The target is the RNA-binding protein KhpA, possibly only one domain of it, and the binder is a nanobody; residues are numbered sequentially along each chain as shown, not by an antibody scheme.

Target sequence: MGELVEIIAKALVDNPDEVEVNEIEGTQSVIIELKVAEEDMGKIIGKQGRIAKAIRTVVKAAAIKENKRVVVEIIQ

Starting nanobody: DVQLVESGGGSVQAGGSLRLSCAASGKTFSLFAMGWFRQAPGKEREGVAAGSTITGRTYYADSVKGRFTVSLDNAENTVYLQMNSLKPEDTALYYCAAAEGGGILTLAPDFYDYWGQGTQVTVSS

In silico complex, binder last:
Amino acid sequence: MGELVEIIAKALVDNPDEVEVNEIEGTQSVIIELKVAEEDMGKIIGKQGRIAKAIRTVVKAAAIKENKRVVVEIIQ
Amino acid sequence: DVQLVESGGGSVQAGGSLRLSCAASGKTFSLFAMGWFRQAPGKEREGVAAGSTITGRTYYADSVKGRFTVSLDNAENTVYLQMNSLKPEDTALYYCAAAEGGGILTLAPDFYDYWGQGTQVTVSS
């Protein structure tokens, strides 16, 4: 699941080499920590963020398939 | 599905405090985020504060940082908004919202799946 988030983020940000993903998997939930370059933050967190919409689509589908809740959190 | 019921709205003088509550019922086990949004007349709905039901991490709009606190009670499926140092510009209809399955913790309204009916907060000078 984190690998998919990483692929999407790297494909869509301006600084793909600064993308880092860490996945923490529990029995009922998954935490995906996403780090991006500071100048890419607005592209993800903004109201109309195309990258955030792509990530949500994939993560929501994977959450259903694995029967778990998933949160993606942007870290610095 | 999920139903959200807000309470705690009302009228206060500037500088006062209010505490909003939002009780969630239904298939609440699927939620990963809950939050508060507001809409003043003639304005777009805006995010106020949100929290993850998984991590407990919280995000705030810049306009309310240091004055508002969002908290989640996962055992009661309830989210609270403690509003301190209220200003007339905080006057709005306040909505509870929740997101299910998976996604990014955000203050953008488009990412939330369920919405309450709203509770009015009025701050007079």
């Amino acid at each position: 699941m984190g690998e998919l988030v990483e692929i999407i983020a790297k494909a869509l940000v301006d600084n793909p080499d600064e993308v880092e993903v860490n996945e923490i998997e529990g029995t009922q939930s998954v935490i995906i920590e996403l780090k991006v370059a500071e100048e890419d933050m607005g592209k993800i967190i903004g109201k109309q963020g195309r990258i955030a919409k792509a990530i949500r689509t994939v993560v929501k589908a994977a959450a259903i398939k694995e029967n778990k809740r998933v949160v993606v959190e942007i870290i610095q | 599905d999920v139903q959200l019921v807000e309470s705690g709205g009302g009228s206060v003088q500037a500088g006062g405090s209010l505490r909003l509550s939002c009780a969630a019922s239904g298939k609440t086990f699927s939620l990963f985020a809950m939050g508060w949004f507001r809409q003043a007349p003639g304005k777009e709905r805006e995010g106020v504060a949100a929290g993850s039901t998984i991590t407990g991490r919280t995000y705030y709009a810049d306009s309310v940082k240091g004055r508002f606190t969002v908290s989640l009670d996962n055992a009661e499926n309830t989210v609270y908004l403690q509003m301190n140092s209220l200003k007339p510009e905080d006057t709005a209809l306040y909505y509870c919202a929740a997101a299910e399955g998976g996604g990014i913790l955000t203050l953008a309204p488009d990412f939330y799946d369920y919405w309450g009916q709203g509770t009015q907060v009025t701050v007079s000078s």

All structures and binding outcomes described here were computed, and none has been measured.

## Mutant 1: T106V

The first edit, T106V, was in CDR3 of the binder. In the starting design, T106 made only a glancing contact with the target's I45. The mutant was superior by the score, so V106 was carried into the reference.

V106 now rested firmly against I45. Trading a hydroxyl for a methyl probably suited this greasy neighbor better. Elsewhere, the binder's S52 gained a hydrogen bond to target E73, and R57 gained a salt bridge with E33 and contact with I75. In exchange, T53 lost its hydrogen bond to R69, and I54 lost its contacts with S29 and V70.

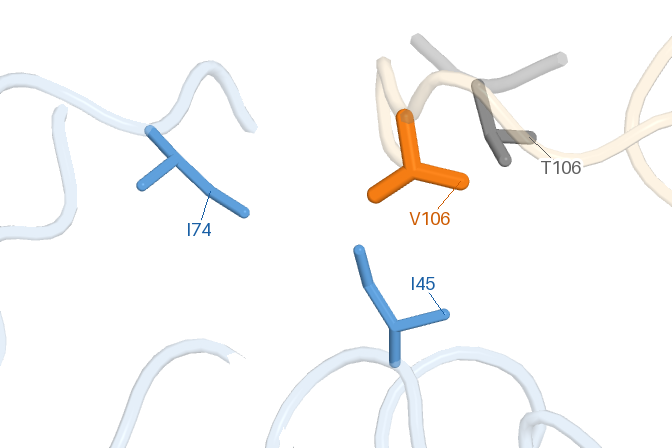
Close-up of T106V, with the old side chain in gray, the new one in orange and target residues I45 and I74 in blue. Each close-up shows one of several predicted models, with close polar atoms joined by dashes; the text goes by what most predictions agree on, which may be fewer bonds.

## Mutant 2: T53S

T53 sits in CDR2. In the reference it no longer had a lasting contact with the target, having lost its bond to R69 in the previous step. The edit T53S removed one methyl group and kept the hydroxyl.

By the score, this mutant was far inferior, and the reference kept T53. The model could not place the nanobody on KhpA with any confidence, so there were no new contacts to interpret. With so little contact at T53 beforehand, the size of the drop is unexplained.

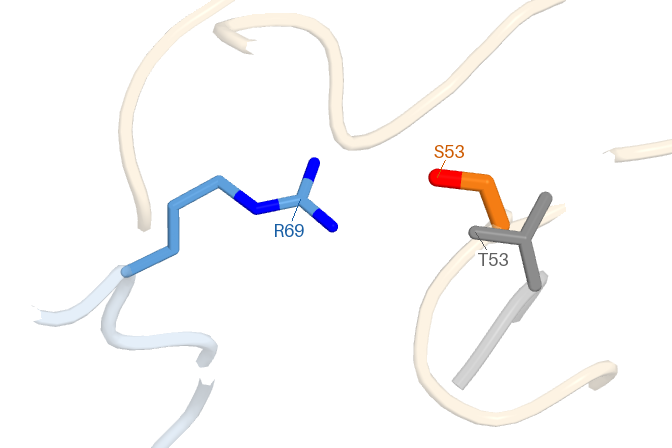
Close-up of T53S, with target residue R69 drawn.

## Mutant 3: F29S and T53S

This mutant repeated T53S and added F29S in CDR1. In the reference, the backbone of F29 made a hydrogen bond to the target's R69, while T53 still had no settled partner.

The pair was far inferior by the score, and neither edit was kept. Once more the predicted placement was unreliable. Because T53S had already done as badly alone, this result could not show what F29S contributed.

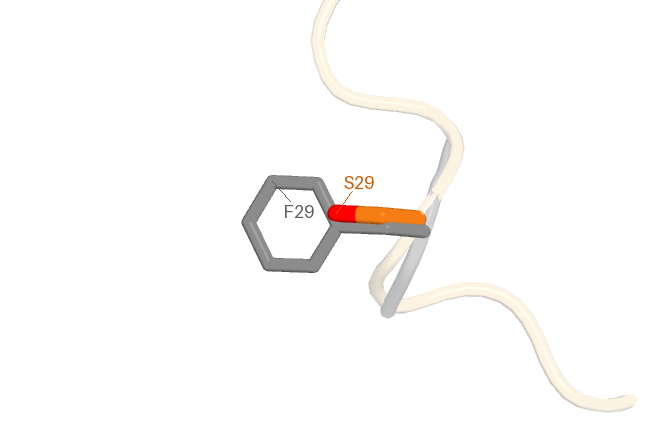
Close-up of F29S, laid onto the earlier design's pose, with no target residue close enough to be drawn.

## Mutant 4: F29L

Here F29 was edited alone, to leucine. The residue being replaced was the same CDR1 phenylalanine, with its backbone hydrogen bond to R69.

F29L was also far inferior by the score, leaving F29 in the reference. No dependable binding position was predicted. Leucine is hydrophobic too, so greasiness alone was evidently not enough; the aromatic ring may help hold CDR1 in shape, though the contacts cannot confirm this.

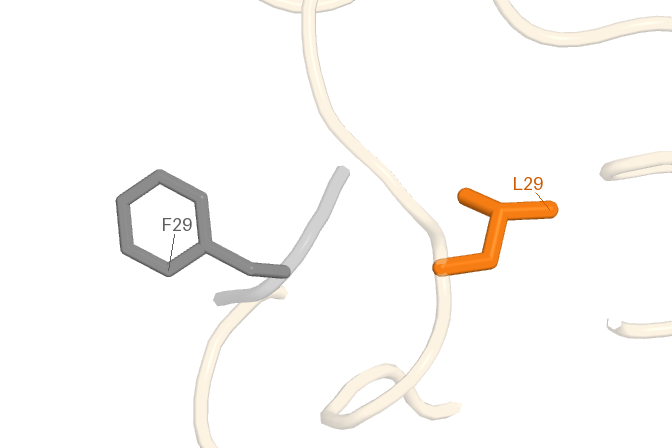
Close-up of F29L, laid onto the earlier design's pose, with no target residue close enough to be drawn.

## Mutant 5: L31S and F111G

Two loops changed together. L31, in CDR1, made a backbone hydrogen bond to R69. F111, in CDR3, lay against A52, K53 and R56 on a helix of the target. L31S put a small polar side chain in the first position, and F111G removed the side chain from the second.

The double mutant was far inferior by the score and was set aside. The model lost any trustworthy placement of the binder. Losing the ring at 111 would be expected to cost contact with the helix, but the two edits were not separated here.

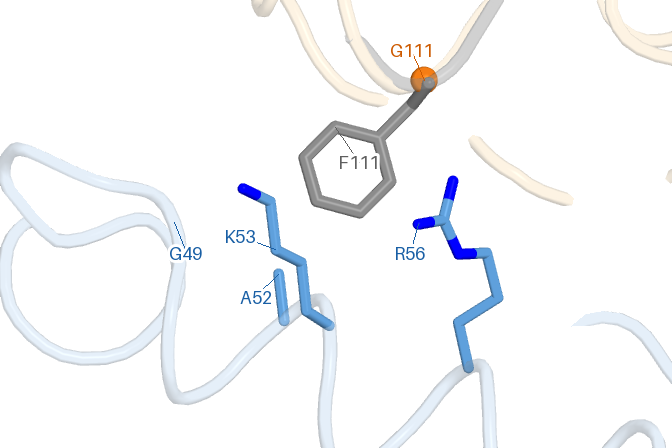
Close-up of F111G, laid onto the earlier design's pose, with target residues G49, A52, K53 and R56 drawn.

## Mutant 6: L31V

L31 was next edited alone, to valine, a slightly smaller hydrophobic residue. As before, the reference leucine offered its backbone to R69.

Even this modest edit was far inferior by the score, so L31 stayed. V31 only grazed R69, and its backbone bond was gone. S52 lost its bond to E73, and R57 lost its salt bridge with E33 and its contact with I75. New contacts appeared, including a salt bridge from the binder's E100 to K60, R57 against E73, and I104 against I74, but they did not make up the difference. Valine's smaller side chain may support the CDR1 loop less well.

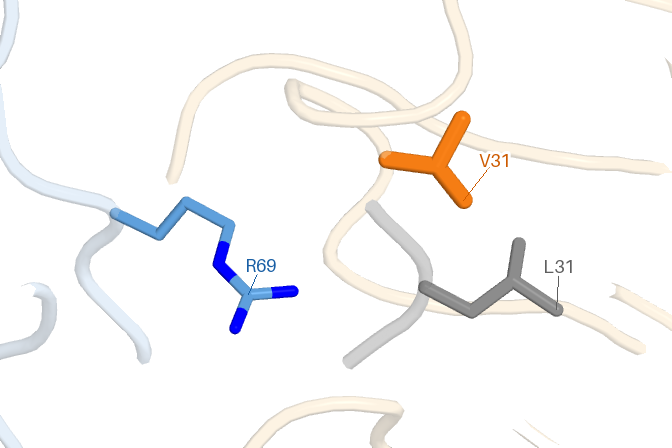
Close-up of L31V, with target residue R69 drawn.

## Mutant 7: G103K

G103 lies in the part of CDR3 that runs along a strand of KhpA. Its backbone was hydrogen-bonded to the backbones of V70 and V72. The edit G103K gave this bare position a long, positively charged side chain.

The mutant was inferior by the score, and glycine was retained. K103 kept its backbone bond with V72 but lost the one with V70. Its side chain lay along R56, V59 and K60, and D110 lost its backbone hydrogen bond to R56. Two of the lysine's new neighbors are also positively charged, so repulsion probably offset the added contact.

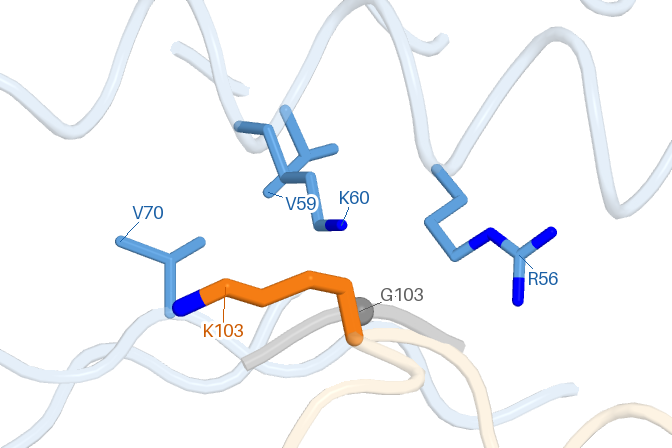
Close-up of G103K, with target residues R56, V59, K60 and V70 drawn.

## Mutant 8: F32G and F111Y

F32, in CDR1, rested on the target's V71, while F111 covered A52, K53 and R56. F32G stripped away one aromatic side chain; F111Y kept the other ring and added a hydroxyl.

Together they were far inferior by the score, and both phenylalanines remained. Y111 held all three of its helix contacts and added a backbone hydrogen bond to R56. G32 lost V71 and only skimmed R69. Y59 also lost its contacts with I74, and G103 its backbone bond with V70. The missing ring at 32 is a plausible cause, but neither edit was tested alone.

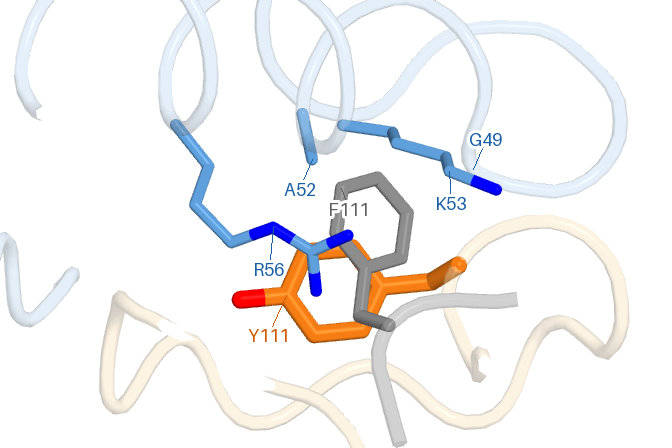
Close-up of F111Y, with target residues G49, A52, K53 and R56 drawn.

## Mutant 9: Y59F

Y59, in CDR2, lay against I74, and its side chain made a hydrogen bond to that residue's backbone. Y59F removed only the hydroxyl.

This was inferior by the score, and Y59 stayed in the reference. F59 kept no more than a light touch on I74; both the hydrogen bond and the close packing were gone. The likely reason is that the hydroxyl anchored the ring in place.

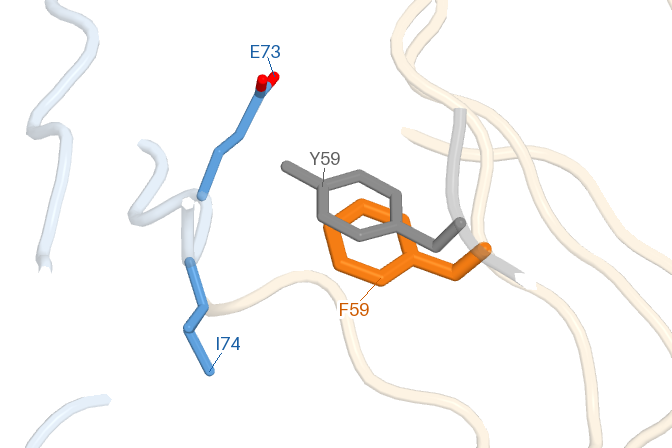
Close-up of Y59F, with target residues E73 and I74 drawn.

## Mutant 10: L105I

L105 is in CDR3, where its backbone paired with that of V72. L105I kept the side chain's size and hydrophobic character but moved its branch closer to the backbone.

The mutant was superior by the score, and I105 joined V106 in the reference. I105 now made side-chain contact with V71, although its backbone bond with V72 was absent from this model. F32 gained contacts with R56 and V70, and T53 recovered its hydrogen bond to R69. There were losses too: S52 let go of E73, and R57 lost salt bridges with E33 and E73. The better fit of a branched aliphatic side chain against V71 may account for the gain.

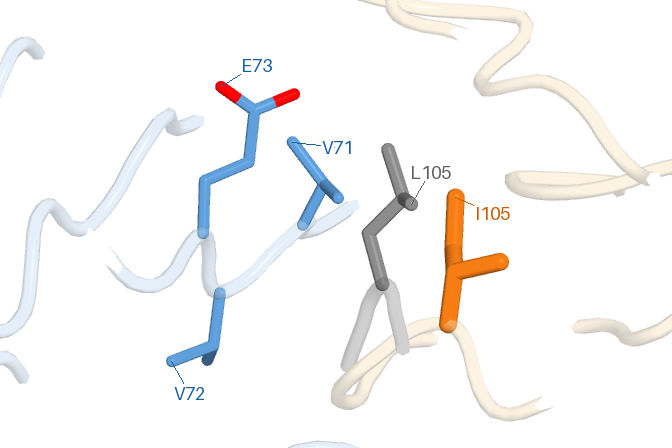
Close-up of L105I, with target residues V71, V72 and E73 drawn.

## Mutant 11: T53S and A99Q

T53S returned, this time on the new reference and alongside A99Q in CDR3. T53 was now hydrogen-bonded to R69, and A99 made slight contact with R56.

The pair was superior by the score, so S53 and Q99 were both carried forward with I105 and V106. Neither new side chain was itself well engaged: S53 merely brushed R69, and Q99 had no stable partner. The gains lay elsewhere, in salt bridges from E44 to K47 and from R57 to E33, and in a hydrogen bond from S52 to E73. F32 lost R56 and V70, and I54 lost V70. T53S had failed alone on an earlier reference, so its effect may depend on its surroundings, or A99Q may have helped; the predictions do not say which.

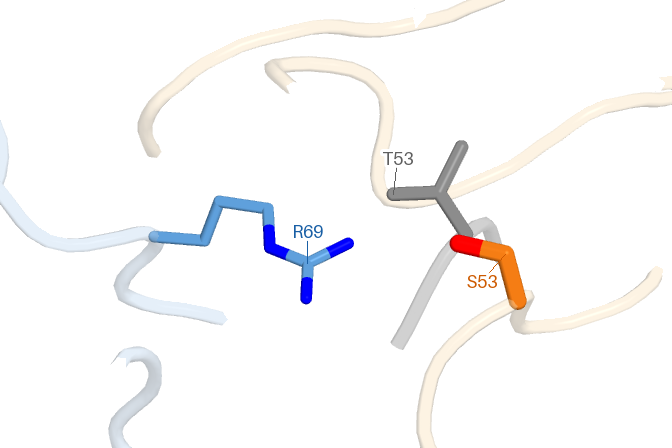
Close-up of T53S, with target residue R69 drawn.

## Mutant 12: F111W

F111, still set against A52, K53 and R56, was edited alone to tryptophan, a larger aromatic residue.

F111W was far inferior by the score, and phenylalanine stayed. W111 kept K53 and R56 but lost A52. Its backbone gained a hydrogen bond to R56 while D110 lost the equivalent one. The larger ring system was probably too bulky to settle beside the small alanine.

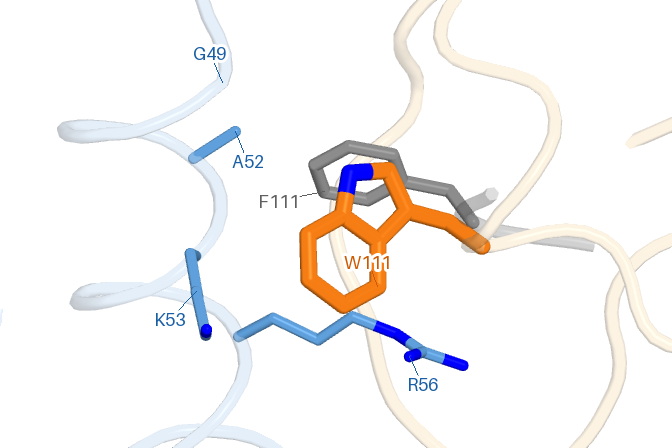
Close-up of F111W, with target residues G49, A52, K53 and R56 drawn.

## Mutant 13: T55N

In CDR2, T55 touched both I31 and E73 and also made a hydrogen bond to E73. T55N replaced it with a polar amide lacking threonine's methyl group.

The result was far inferior by the score, and T55 was kept. N55 preserved the hydrogen bond to E73 but lost the packing against both residues. I54 pulled away from R69 and V71, and E100 lost its backbone bond to K60, while L107 gained contacts with I45. Asparagine could replace the polar half of threonine's role but probably not its greasy half beside I31.

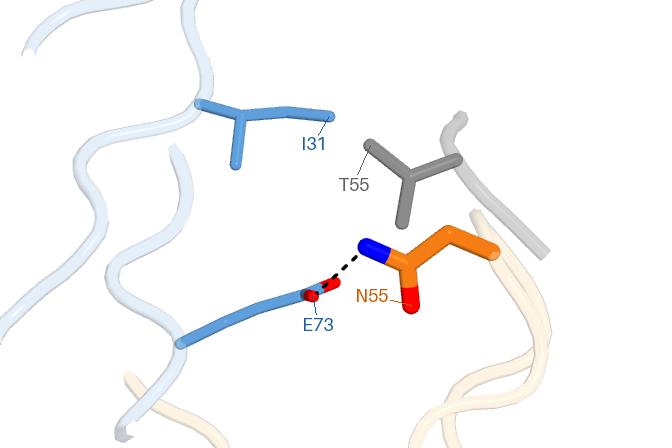
Close-up of T55N, with target residues I31 and E73 drawn.

## Mutant 14: E100K and D110R

Two acidic CDR3 residues were reversed in charge. Both had been making backbone hydrogen bonds, E100 to K60 and D110 to R56.

This mutant was far inferior by the score, and both acids were retained. K100 found no lasting contact, while the side chain of R110 made a hydrogen bond to the backbone of Q48. The salt bridge from E44 to K47 and the backbone pairing of G101 with V70 disappeared. Adding positive charge near the target's K53, R56 and K60 was probably unfavorable, though the two edits cannot be weighed separately.

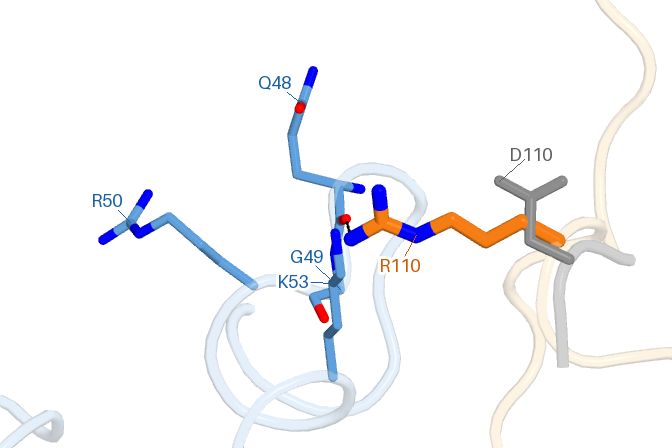
Close-up of D110R, with target residues Q48, G49, R50 and K53 drawn.

## Mutant 15: I105N

In the current reference, I105 lay against V71 and E73, and its backbone was paired with V72. I105N made the side chain polar.

The mutant was far inferior by the score, and I105 stayed. N105 kept the backbone pairing and the contact with E73 but lost V71. Y59 switched its hydrogen bond from the backbone of I74 to E73, and E44 lost K47. A polar amide is likely a poor match for the hydrophobic valine.

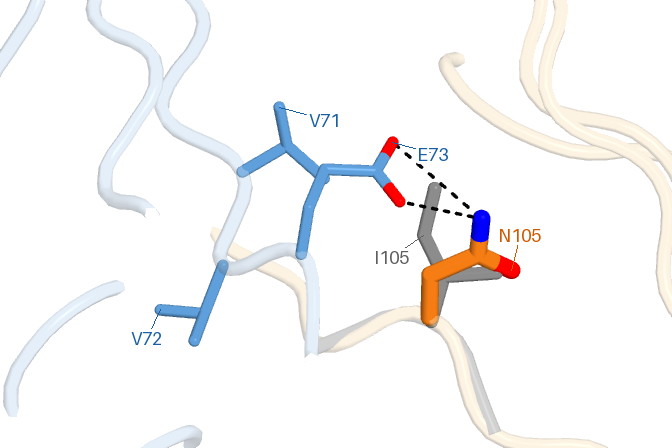
Close-up of I105N, with target residues V71, V72 and E73 drawn.

## Mutant 16: I105S

The same isoleucine, with the same contacts to V71, V72 and E73, was next edited to serine, which is both smaller and polar.

I105S was likewise far inferior by the score and was not adopted. S105 retained the backbone pairing and touched E73, and its side chain added a hydrogen bond to the backbone of I74. The contact with V71 was lost, and Y59 came away from I74. One extra polar contact evidently did not replace the missing hydrophobic surface.

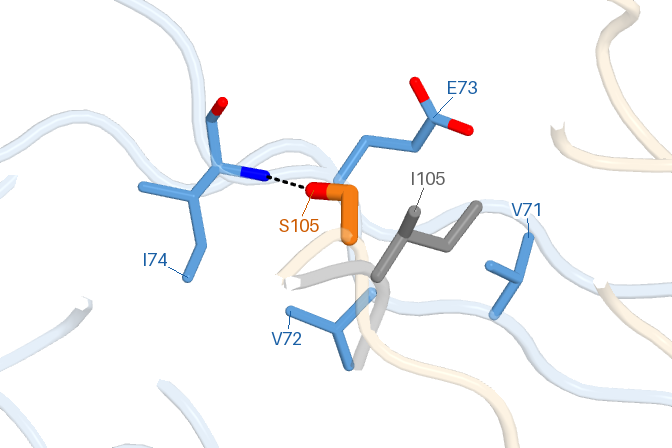
Close-up of I105S, with target residues V71, V72, E73 and I74 drawn.

## Mutant 17: F29W and I105F

F29 was by now only lightly in contact with R69, while I105 still held V71, V72 and E73. F29W enlarged the first side chain, and I105F put an aromatic ring at the second position.

The pair was far inferior by the score, so the reference was unchanged. W29 touched R69 as lightly as F29 had. F105 kept its backbone pairing and E73 but not V71. R57 lost E33 and I75, although D110 gained a salt bridge with K53. A flat ring may fit V71 less well than isoleucine, but the edit at 29 could also have contributed.

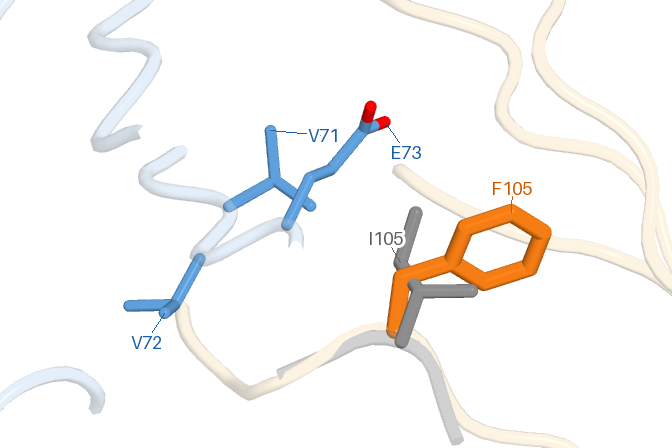
Close-up of I105F, with target residues V71, V72 and E73 drawn.

## Mutant 18: I105Y

Lastly, I105 was edited alone to tyrosine, which is aromatic, larger and partly polar. The isoleucine's contacts were as before.

I105Y was far inferior by the score, and I105 remained. Y105 had only a faint contact with V72, having lost V71, E73 and the backbone pairing. I54 also lost R69, and Y59 lost its packing on I74. The side chain was probably too large for this site.

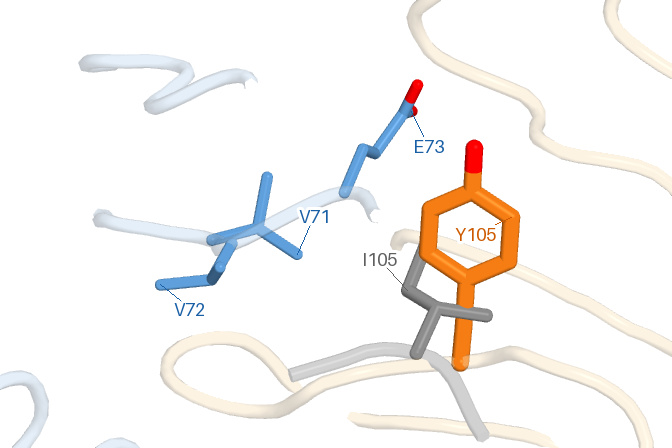
Close-up of I105Y, with target residues V71, V72 and E73 drawn.

## The final design

The best design overall was mutant 11, which carries T53S, A99Q, L105I and T106V. It was far superior by the score to the starting nanobody, and its predicted interface was confident.

Final nanobody: DVQLVESGGGSVQAGGSLRLSCAASGKTFSLFAMGWFRQAPGKEREGVAAGSSITGRTYYADSVKGRFTVSLDNAENTVYLQMNSLKPEDTALYYCAAQEGGGIIVLAPDFYDYWGQGTQVTVSS

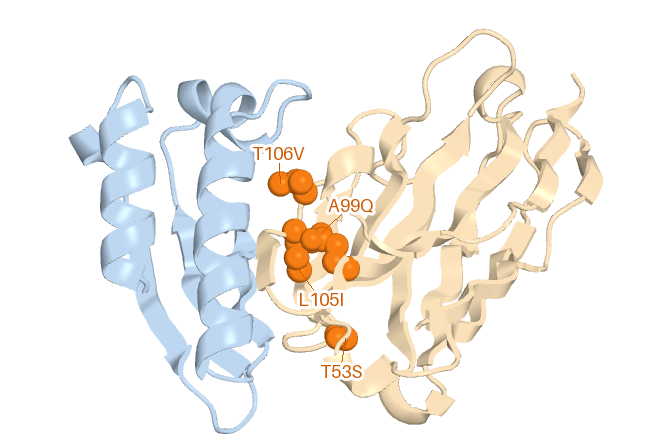
The whole final complex, with the target in pale blue, the binder in pale orange and the side chains that differ from the start as orange spheres.

## What this target wants from a binder

The predictions favor a CDR3 that runs along the target strand V70 to V72, pairing backbone to backbone through G101, G103 and I105. Position 103 is best left as glycine, since lysine there cost one of those pairings. Position 105 wants a compact, branched aliphatic side chain against V71: isoleucine surpassed leucine, while asparagine, serine and tyrosine each failed alone, and phenylalanine failed alongside F29W. At 106, valine suits I45 better than threonine.

Against the helix, position 111 favors phenylalanine over A52, K53 and R56. Tryptophan was too much when tested alone; glycine and tyrosine also failed, but only in company with other edits. This side of KhpA is rich in positive charge, so added lysine or arginine in CDR3 looks unwise, and the acids at 100 and 110 are worth keeping.

In CDR2, Y59 needs its hydroxyl to hold I74, and T55 needs both its polar and its greasy part to serve E73 and I31. R57 complements the target's acidic E33 and E73. In CDR1, L31 and F29 tolerated no replacement tried, even conservative ones, though F29W was seen only with a second edit. F32 is probably best kept for its contact with V71.

Position 53 calls for caution. Serine failed there on one background and was part of an improvement on another, so T53S is best judged together with A99Q and I105, not as a rule of its own.